Interviewer: The target is a ferritin-like domain-containing protein from Alphaproteobacteria: MAKASTLKEYPTDLTKAEDHIKAVCERMRDYGKKVREAIDTTDEAGDADTADLFTAASRTADKDLWFMESHLE

The starting nanobody, numbered sequentially, is: EVQLVESGGGLVQAGGSLRLSCAASGSILSEHPNRWYRQAPGKQRELVASIRKSGGTTYVDSVKGRFTISRDNAENTLYLQMNSLKPEDTAVYYCWDRDLGDYVVEYWGQGTQVTVSS

Structure prediction before any mutation:
């Protein structure tokens, strides 16, 4: 009887999906930080082509993150 | 709002010189890499010169020794000094700035026309 709160310990499919989306978003934010660091590093080394490749990757990651974040509202 | 406004373009005879300016507002150029690009009619836009946050510079081979990129941090202005101009330098020249905030944003000026007559 007291464990009727098991619903709180066994989240619905929507709650479980939100937890997975949050985990993906966190990894994507970490990836985005690393890519932005690589842009700066490669640009300062004078490798504009590599910096531009990382810029393209950063933009793709930012777009995907914005999409994923829209599911957490 | 970031604005990059190019000026200094025009018509010049081969062998002549021009100095392009790019005045920036809403962005501090010295905190970012800055570049000049150009686009000739019917061609893809190409990198001409870059200046890093550190002040180091890089040039495409076709302009080395003739063009000099520089930045006046007090005036927040990027320059391209173009000497020994050739007809193949004819293009629209664009100022470029890349900001690495929470998101990568690239800013472009509207361009200034450089025409080198033979």
């Amino acid at each position: 009887m007291a464990k009727a709160s098991t619903l709180k310990e066994y989240p619905t499919d929507l709650t479980k999906a939100e937890d997975h989306i949050k985990a993906v978003c966190e990894r994507m934010r970490d990836y985005g930080k690393k890519v932005r660091e690589a842009i700066d590093t490669t640009d300062e080394a004078g490798d504009a082509d590599t910096a531009d490749l990382f810029t393209a990757a950063s933009r793709t990651a930012d777009k995907d993150l914005w999409f994923m974040e829209s599911h957490l509202e | 709002e970031v604005q990059l406004v190019e000026s200094g373009g025009g018509l010049v005879q081969a062998g002549g010189s021009l100095r392009l300016s790019c005045a920036a507002s809403g962005s501090i150029l010295s905190e970012h890499p800055n570049r000049w690009y150009r686009q000739a009619p019917g061609k893809q836009r190409e990198l001409v010169a870059s200046i890093r946050k550190s002040g180091g510079t890089t040039y495409v081979d076709s302009v080395k020794g003739r063009f000099t990129i520089s930045r006046d941090n007090a005036e927040n202005t990027l320059y391209l000094q173009m000497n020994s101009l050739k007809p193949e330098d004819t293009a629209v020249y664009y100022c470029w700035d890349r900001d690495l905030g929470d998101y990568v944003v690239e800013y472009w000026g509207q361009g200034t026309q450089v025409t080198v007559s033979s």

Designer: Nothing here is measured in a lab; every structure and effect is a computed prediction.

Interviewer: The first trial is R98H. In the binder's CDR3, R98 forms salt bridges with target D43 and D52, hydrogen-bonds to T55 and lies against I39. Is the variant predicted to bind more strongly?

Designer: No, more weakly, with no reliable placement on the target. Histidine, shorter and mostly uncharged, probably cannot span those aspartates. The starting sequence remains the working design.

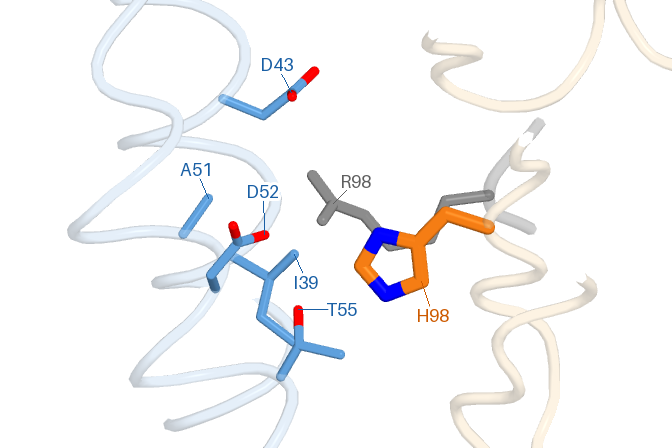
R98H is shown near target D43 and D52, with the old side chain gray, the new orange and target residues blue. In every panel, a dashed line is a polar contact in that particular model; the description keeps to bonds found in a majority of the models.

Interviewer: Now R98H comes with K53L and T58I in CDR2. K53 pairs with target D40, and T58 grazes G46. Are these predicted to be beneficial?

Designer: No, heavily detrimental, and the pose is uncertain. Removing another positive charge may compound the damage, though neither added mutation is isolated.

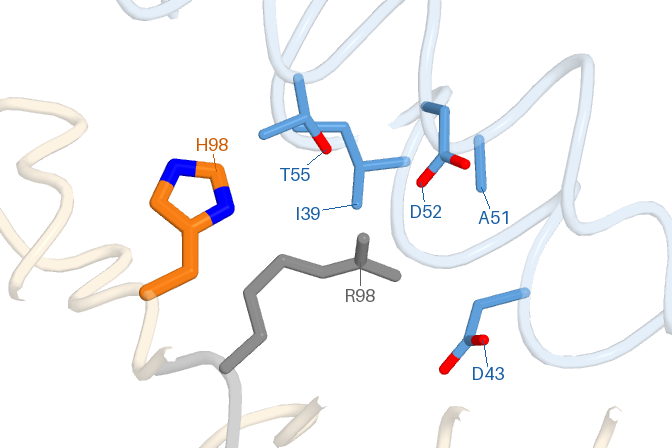
R98H is shown with target I39, D43 and D52.

Interviewer: What about T58I with Y103G? CDR3's Y103 rests against target D62 and W66. Is predicted binding tighter or looser?

Designer: Looser, without a dependable pose. Glycine gives up the side chain and may loosen the loop, but T58I could also contribute.

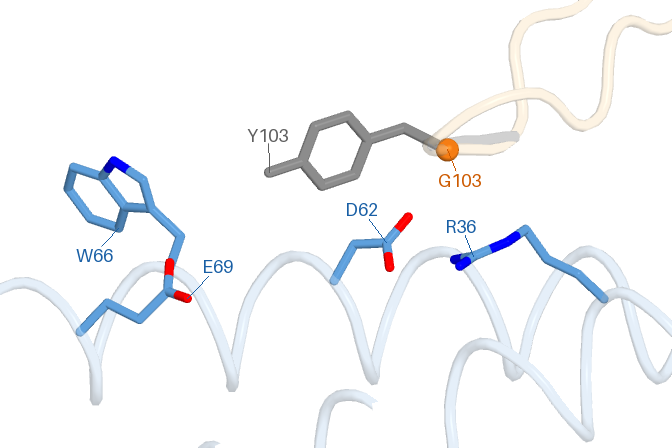
Y103G is shown with target D62 and W66.

Interviewer: R35F changes a CDR1 arginine that bridges target D43 and D52. Does it leave predicted affinity intact?

Designer: No, affinity drops sharply, and no convincing complex emerges. Phenylalanine offers those carboxylates neither charge nor hydrogen bonds, which probably explains the loss.

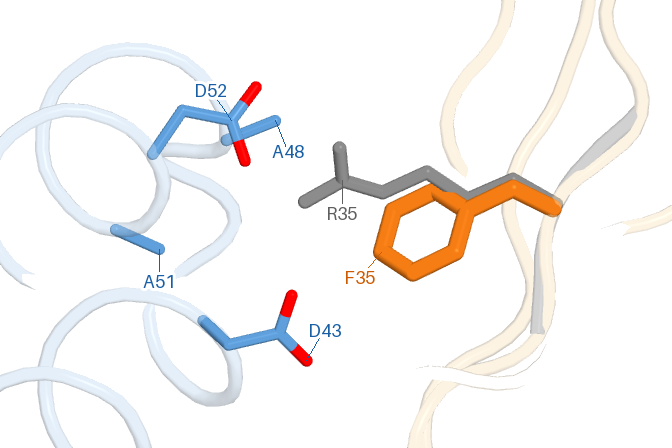
R35F is laid onto the earlier pose beside target D43 and D52.

Interviewer: Next are K53Y, R98Y and V104T. CDR3's V104 sits against target T55. Is this a stronger binder in the prediction?

Designer: No, far weaker, with its position unresolved. Tyrosines cannot replace the lysine and arginine salt bridges, a likely cause, although the three effects are entangled.

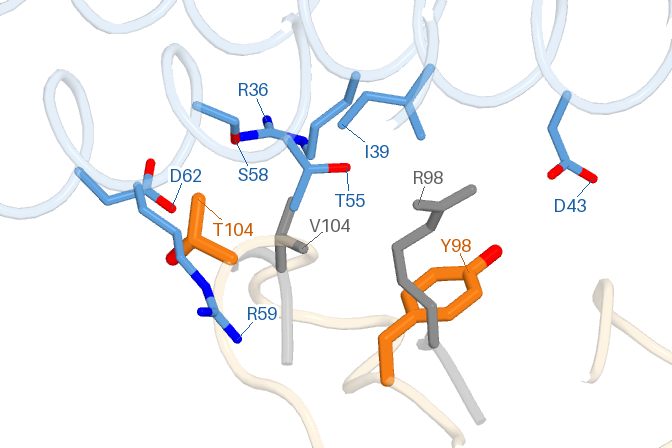
R98Y and V104T are laid onto the earlier pose near target D43 and T55.

Interviewer: Take R98T, Y103T and E106D. CDR3's E106 pairs with target R59 but lies near the like-charged D52. Should we expect a benefit?

Designer: No, the prediction worsens, and the docking is unclear. Losing R98 is again a suspect, though all three side chains shorten together.

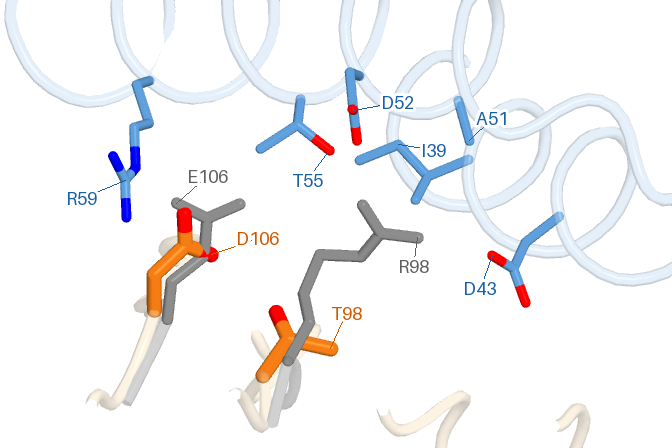
R98T and E106D are laid onto the earlier pose near target D52 and R59.

Interviewer: Consider K53R, L100K and D102E. In CDR3, L100 contacts target I39 and D40, while D102 makes a backbone hydrogen bond to R36. Is modelled binding tighter or looser?

Designer: Neither; it is about the same, so the working design stays. K100 gains a salt bridge to target D40 and hydrogen bonds to R36. However, R53 lacks the bridge to D40, E102 only brushes R36, and E106 loses target R59. Gains and losses may cancel.

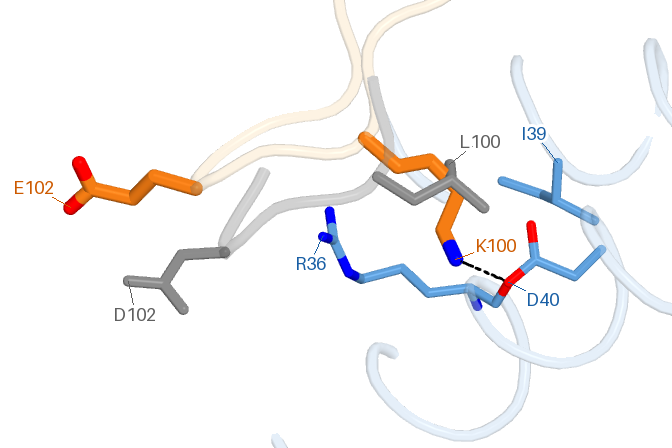
L100K and D102E are shown with target R36, I39 and D40.

Interviewer: R98N, Y103H and V104S replace residues touching target D43, D62 and T55, among others. Does predicted affinity hold?

Designer: No, it falls steeply, leaving no trustworthy pose. Neutral asparagine cannot form R98's salt bridges, though the other mutations may share the blame.

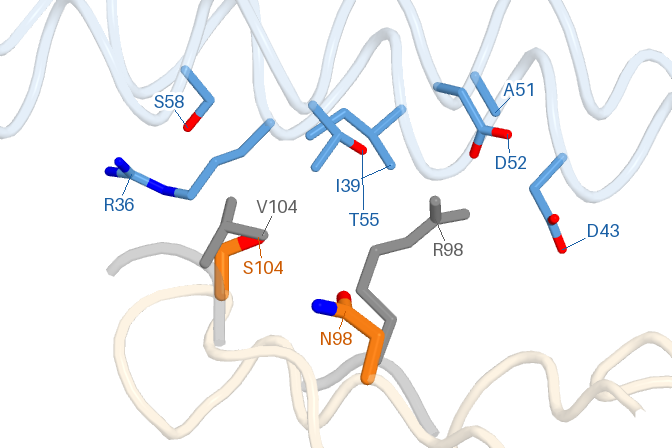
R98N and V104S are laid onto the earlier pose near target D43, D52 and T55.

Interviewer: S54T accompanies L100Q. CDR2's S54 hydrogen-bonds to target E44. Is the pair predicted to be stronger?

Designer: No, weaker, and its placement is doubtful. Threonine's methyl might crowd E44, or glutamine might suit target I39 poorly; this trial cannot separate them.

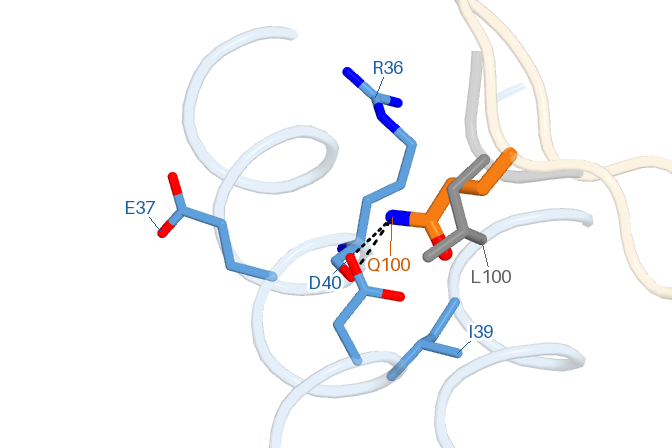
L100Q is shown with target R36, I39 and D40.

Interviewer: L100Y alone replaces that leucine against target I39 and D40. Is it expected to help?

Designer: No, it hurts, and the model cannot settle on a pose. A broad, rigid ring may fit this spot less well than an aliphatic chain.

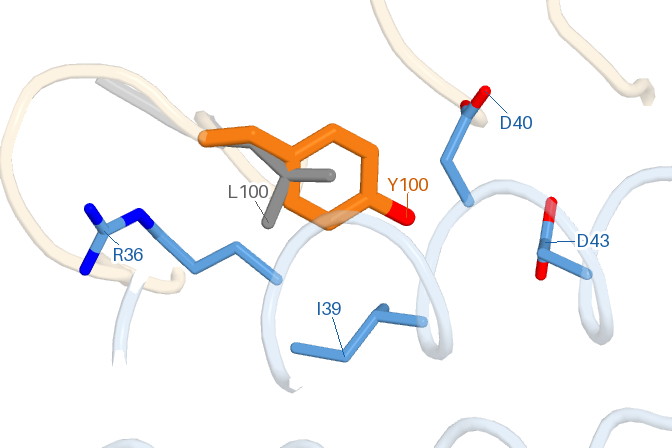
L100Y is shown with target R36, I39 and D40.

Interviewer: Then comes L100M with P33G, replacing a CDR1 proline that leans on target D43. Is predicted binding tighter or looser?

Designer: Tighter, and this becomes the working design. M100 contacts target I39 and R36, adding a backbone hydrogen bond to R36, while G33 hardly reaches D43. R35 gains target A48 and V104 gains I39, although K53's salt bridge and R98's hydrogen bond disappear. Removing proline may let the loops resettle, but neither mutation is isolated.

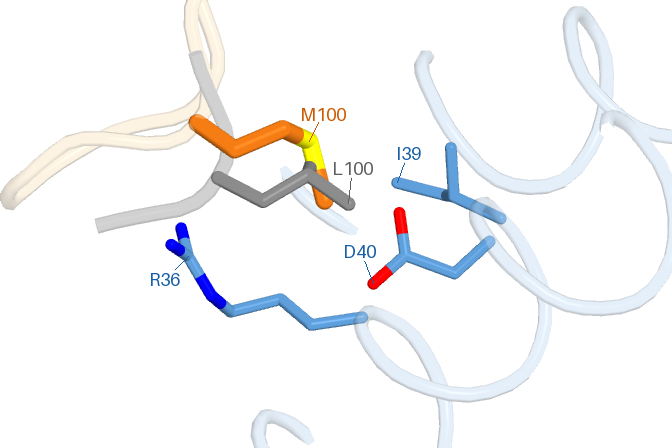
L100M is shown with target R36, I39 and D40.

Interviewer: On that background come G33H, Y103L and E106D. G33 skims target D43, Y103 touches D62, and E106 pairs with R59 near D52. Is predicted affinity unchanged?

Designer: No, it increases, and all three carry forward. H33 hydrogen-bonds to target D40 and nestles against D43 and E44. L103 keeps D62, and the shorter D106 keeps R59 without the close approach to D52. K53's bridge and R98's hydrogen bond return. Added contact and reduced repulsion could both help.

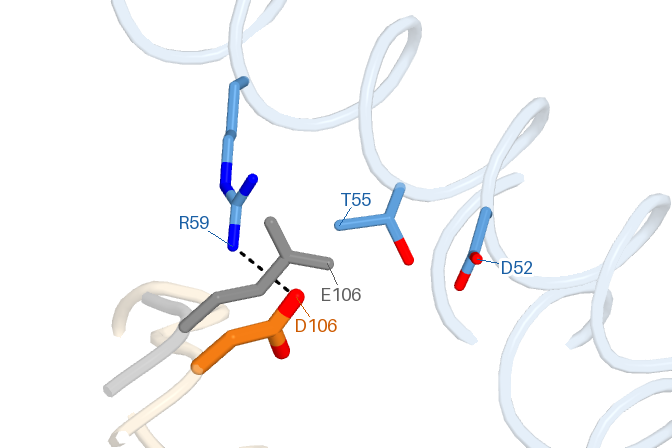
E106D is shown with target D52, T55 and R59.

Interviewer: M100L restores leucine where methionine now touches target R36, I39 and D40. Is it predicted to be stronger than the working design?

Designer: Yes, so leucine stays. It keeps target I39 and D40, yet the backbone hydrogen bonds from positions 100 and 101 to R36 vanish. The contacts don't explain the gain. Methionine may simply have been a passenger alongside P33G.

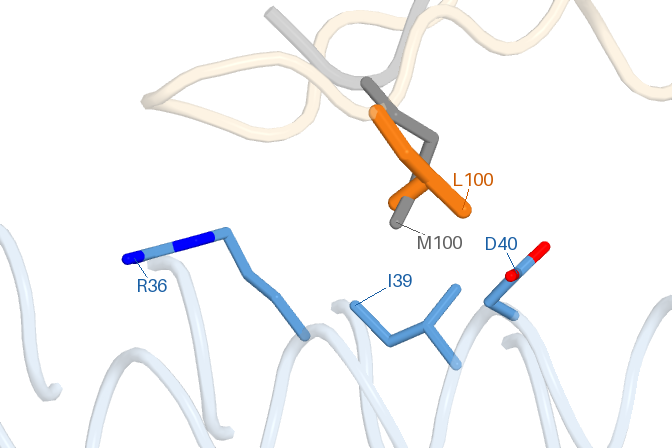
M100L is shown with target R36, I39 and D40.

Interviewer: Now I28D and H33V, both in CDR1. I28 makes no lasting contact, while H33 engages target D40, D43 and E44. Are they beneficial in the model?

Designer: No, detrimental. D28 also stays clear of the target, and V33 retains only D43. Losing the hydrogen bond to D40 is a plausible cause, though I28D could act indirectly.

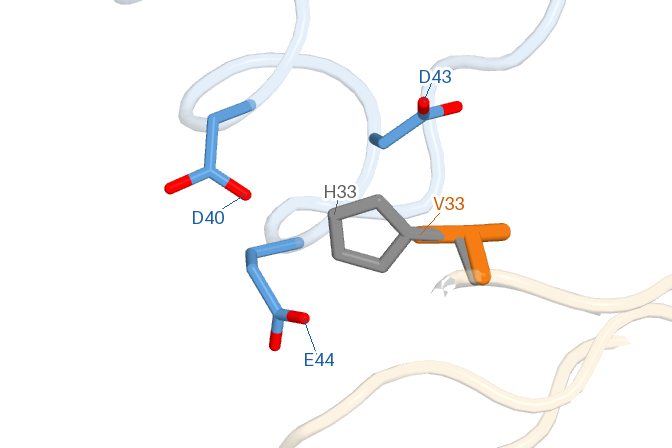
H33V is shown with target D40, D43 and E44.

Interviewer: And H33V with T58S, where threonine just grazes target G46? Do you expect tighter or looser binding?

Designer: Much looser. V33 again keeps only target D43, and the binder's S58 still skims G46. R52 and S54 lose hydrogen bonds involving backbone atoms, to target D43 and E44 respectively, suggesting that CDR2 is disturbed too.

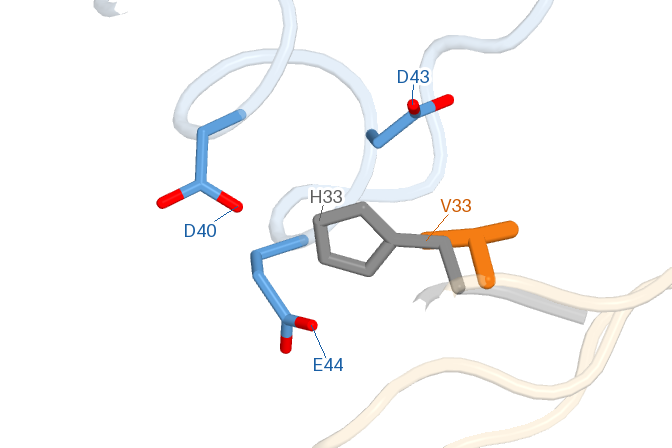
H33V is shown beside target D40, D43 and E44.

Interviewer: T58Y alone puts a ring at that marginal contact with target G46. Does predicted affinity stay intact?

Designer: No, it drops greatly. Y58 finds no stable contact, and the binder's R52 loses its hydrogen bond to the backbone of target D43. The two large side chains may compete for room.

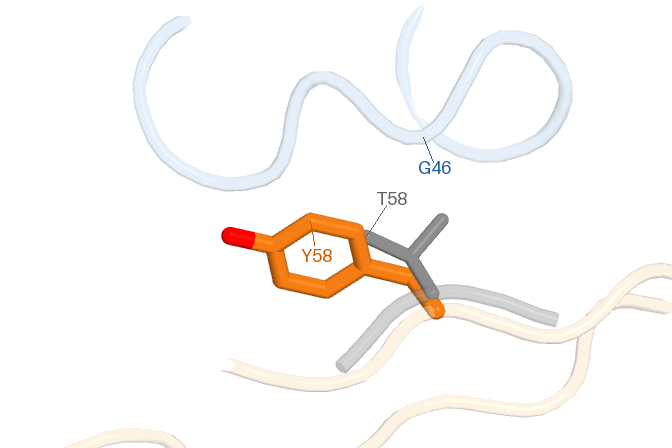
T58Y is shown with target G46.

Interviewer: Next are R98L, G101N and L103N. R98 still bridges target D43 and D52, CDR3's G101 brushes R36, and L103 meets D62. Is the variant predicted to be stronger?

Designer: No, far weaker, with no credible docking. Leucine cannot pair with aspartates, consistent with the other R98 replacements, though the asparagines may also matter.

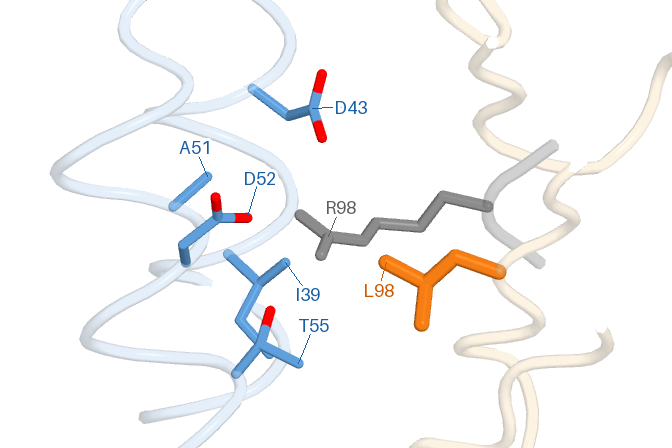
R98L is shown with target I39, D43 and D52.

Interviewer: What about R52S, T58Y and G101S? CDR2's R52 hydrogen-bonds to the backbone of target D43 and E44, while T58 and G101 lightly touch G46 and R36. Is the set predicted to be beneficial?

Designer: Yes, and it becomes the working design. S52 hydrogen-bonds to target E44. Y58 now bonds to E44's backbone and lies over A45 and G46, while S101 has no persistent contact. Since T58Y alone was harmful, its effect depends on its companions. Shrinking R52 probably makes room for the ring, though G101S cannot be ruled out.

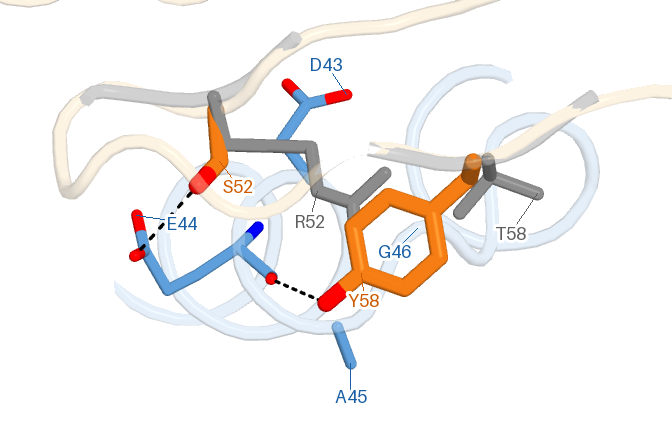
R52S and T58Y are shown with target D43, E44, A45 and G46.

Interviewer: Which design is best overall?

Designer: That last one, predicted to bind far better than the start, with a confidently modelled interface. It carries P33H, R52S, T58Y, G101S, Y103L and E106D: EVQLVESGGGLVQAGGSLRLSCAASGSILSEHHNRWYRQAPGKQRELVASISKSGGTYYVDSVKGRFTISRDNAENTLYLQMNSLKPEDTAVYYCWDRDLSDLVVDYWGQGTQVTVSS

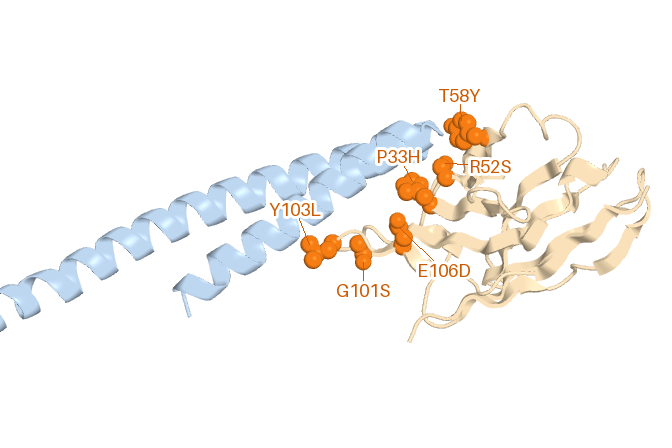
The final complex shows the target in pale blue, the binder in pale orange and the changed side chains as orange spheres.

Interviewer: What does this target want from a binder?

Designer: The predictions favor arginines at binder positions 35 and 98, facing target D43 and D52. Around target D40 and E44, they favor K53's positive charge and hydrogen bonds from H33, S52 and S54. Leucine at 100 and V104 cover target I39, L103 meets D62, and an acidic residue at 106 pairs with R59, with aspartate appearing to avoid repulsion from D52.

They disfavor replacing either key arginine, an aromatic ring at 100 and probably valine at 33. Tyrosine at 58 suits the target's A45 and G46, but apparently only with a small neighbor at binder position 52, so those two are best designed together.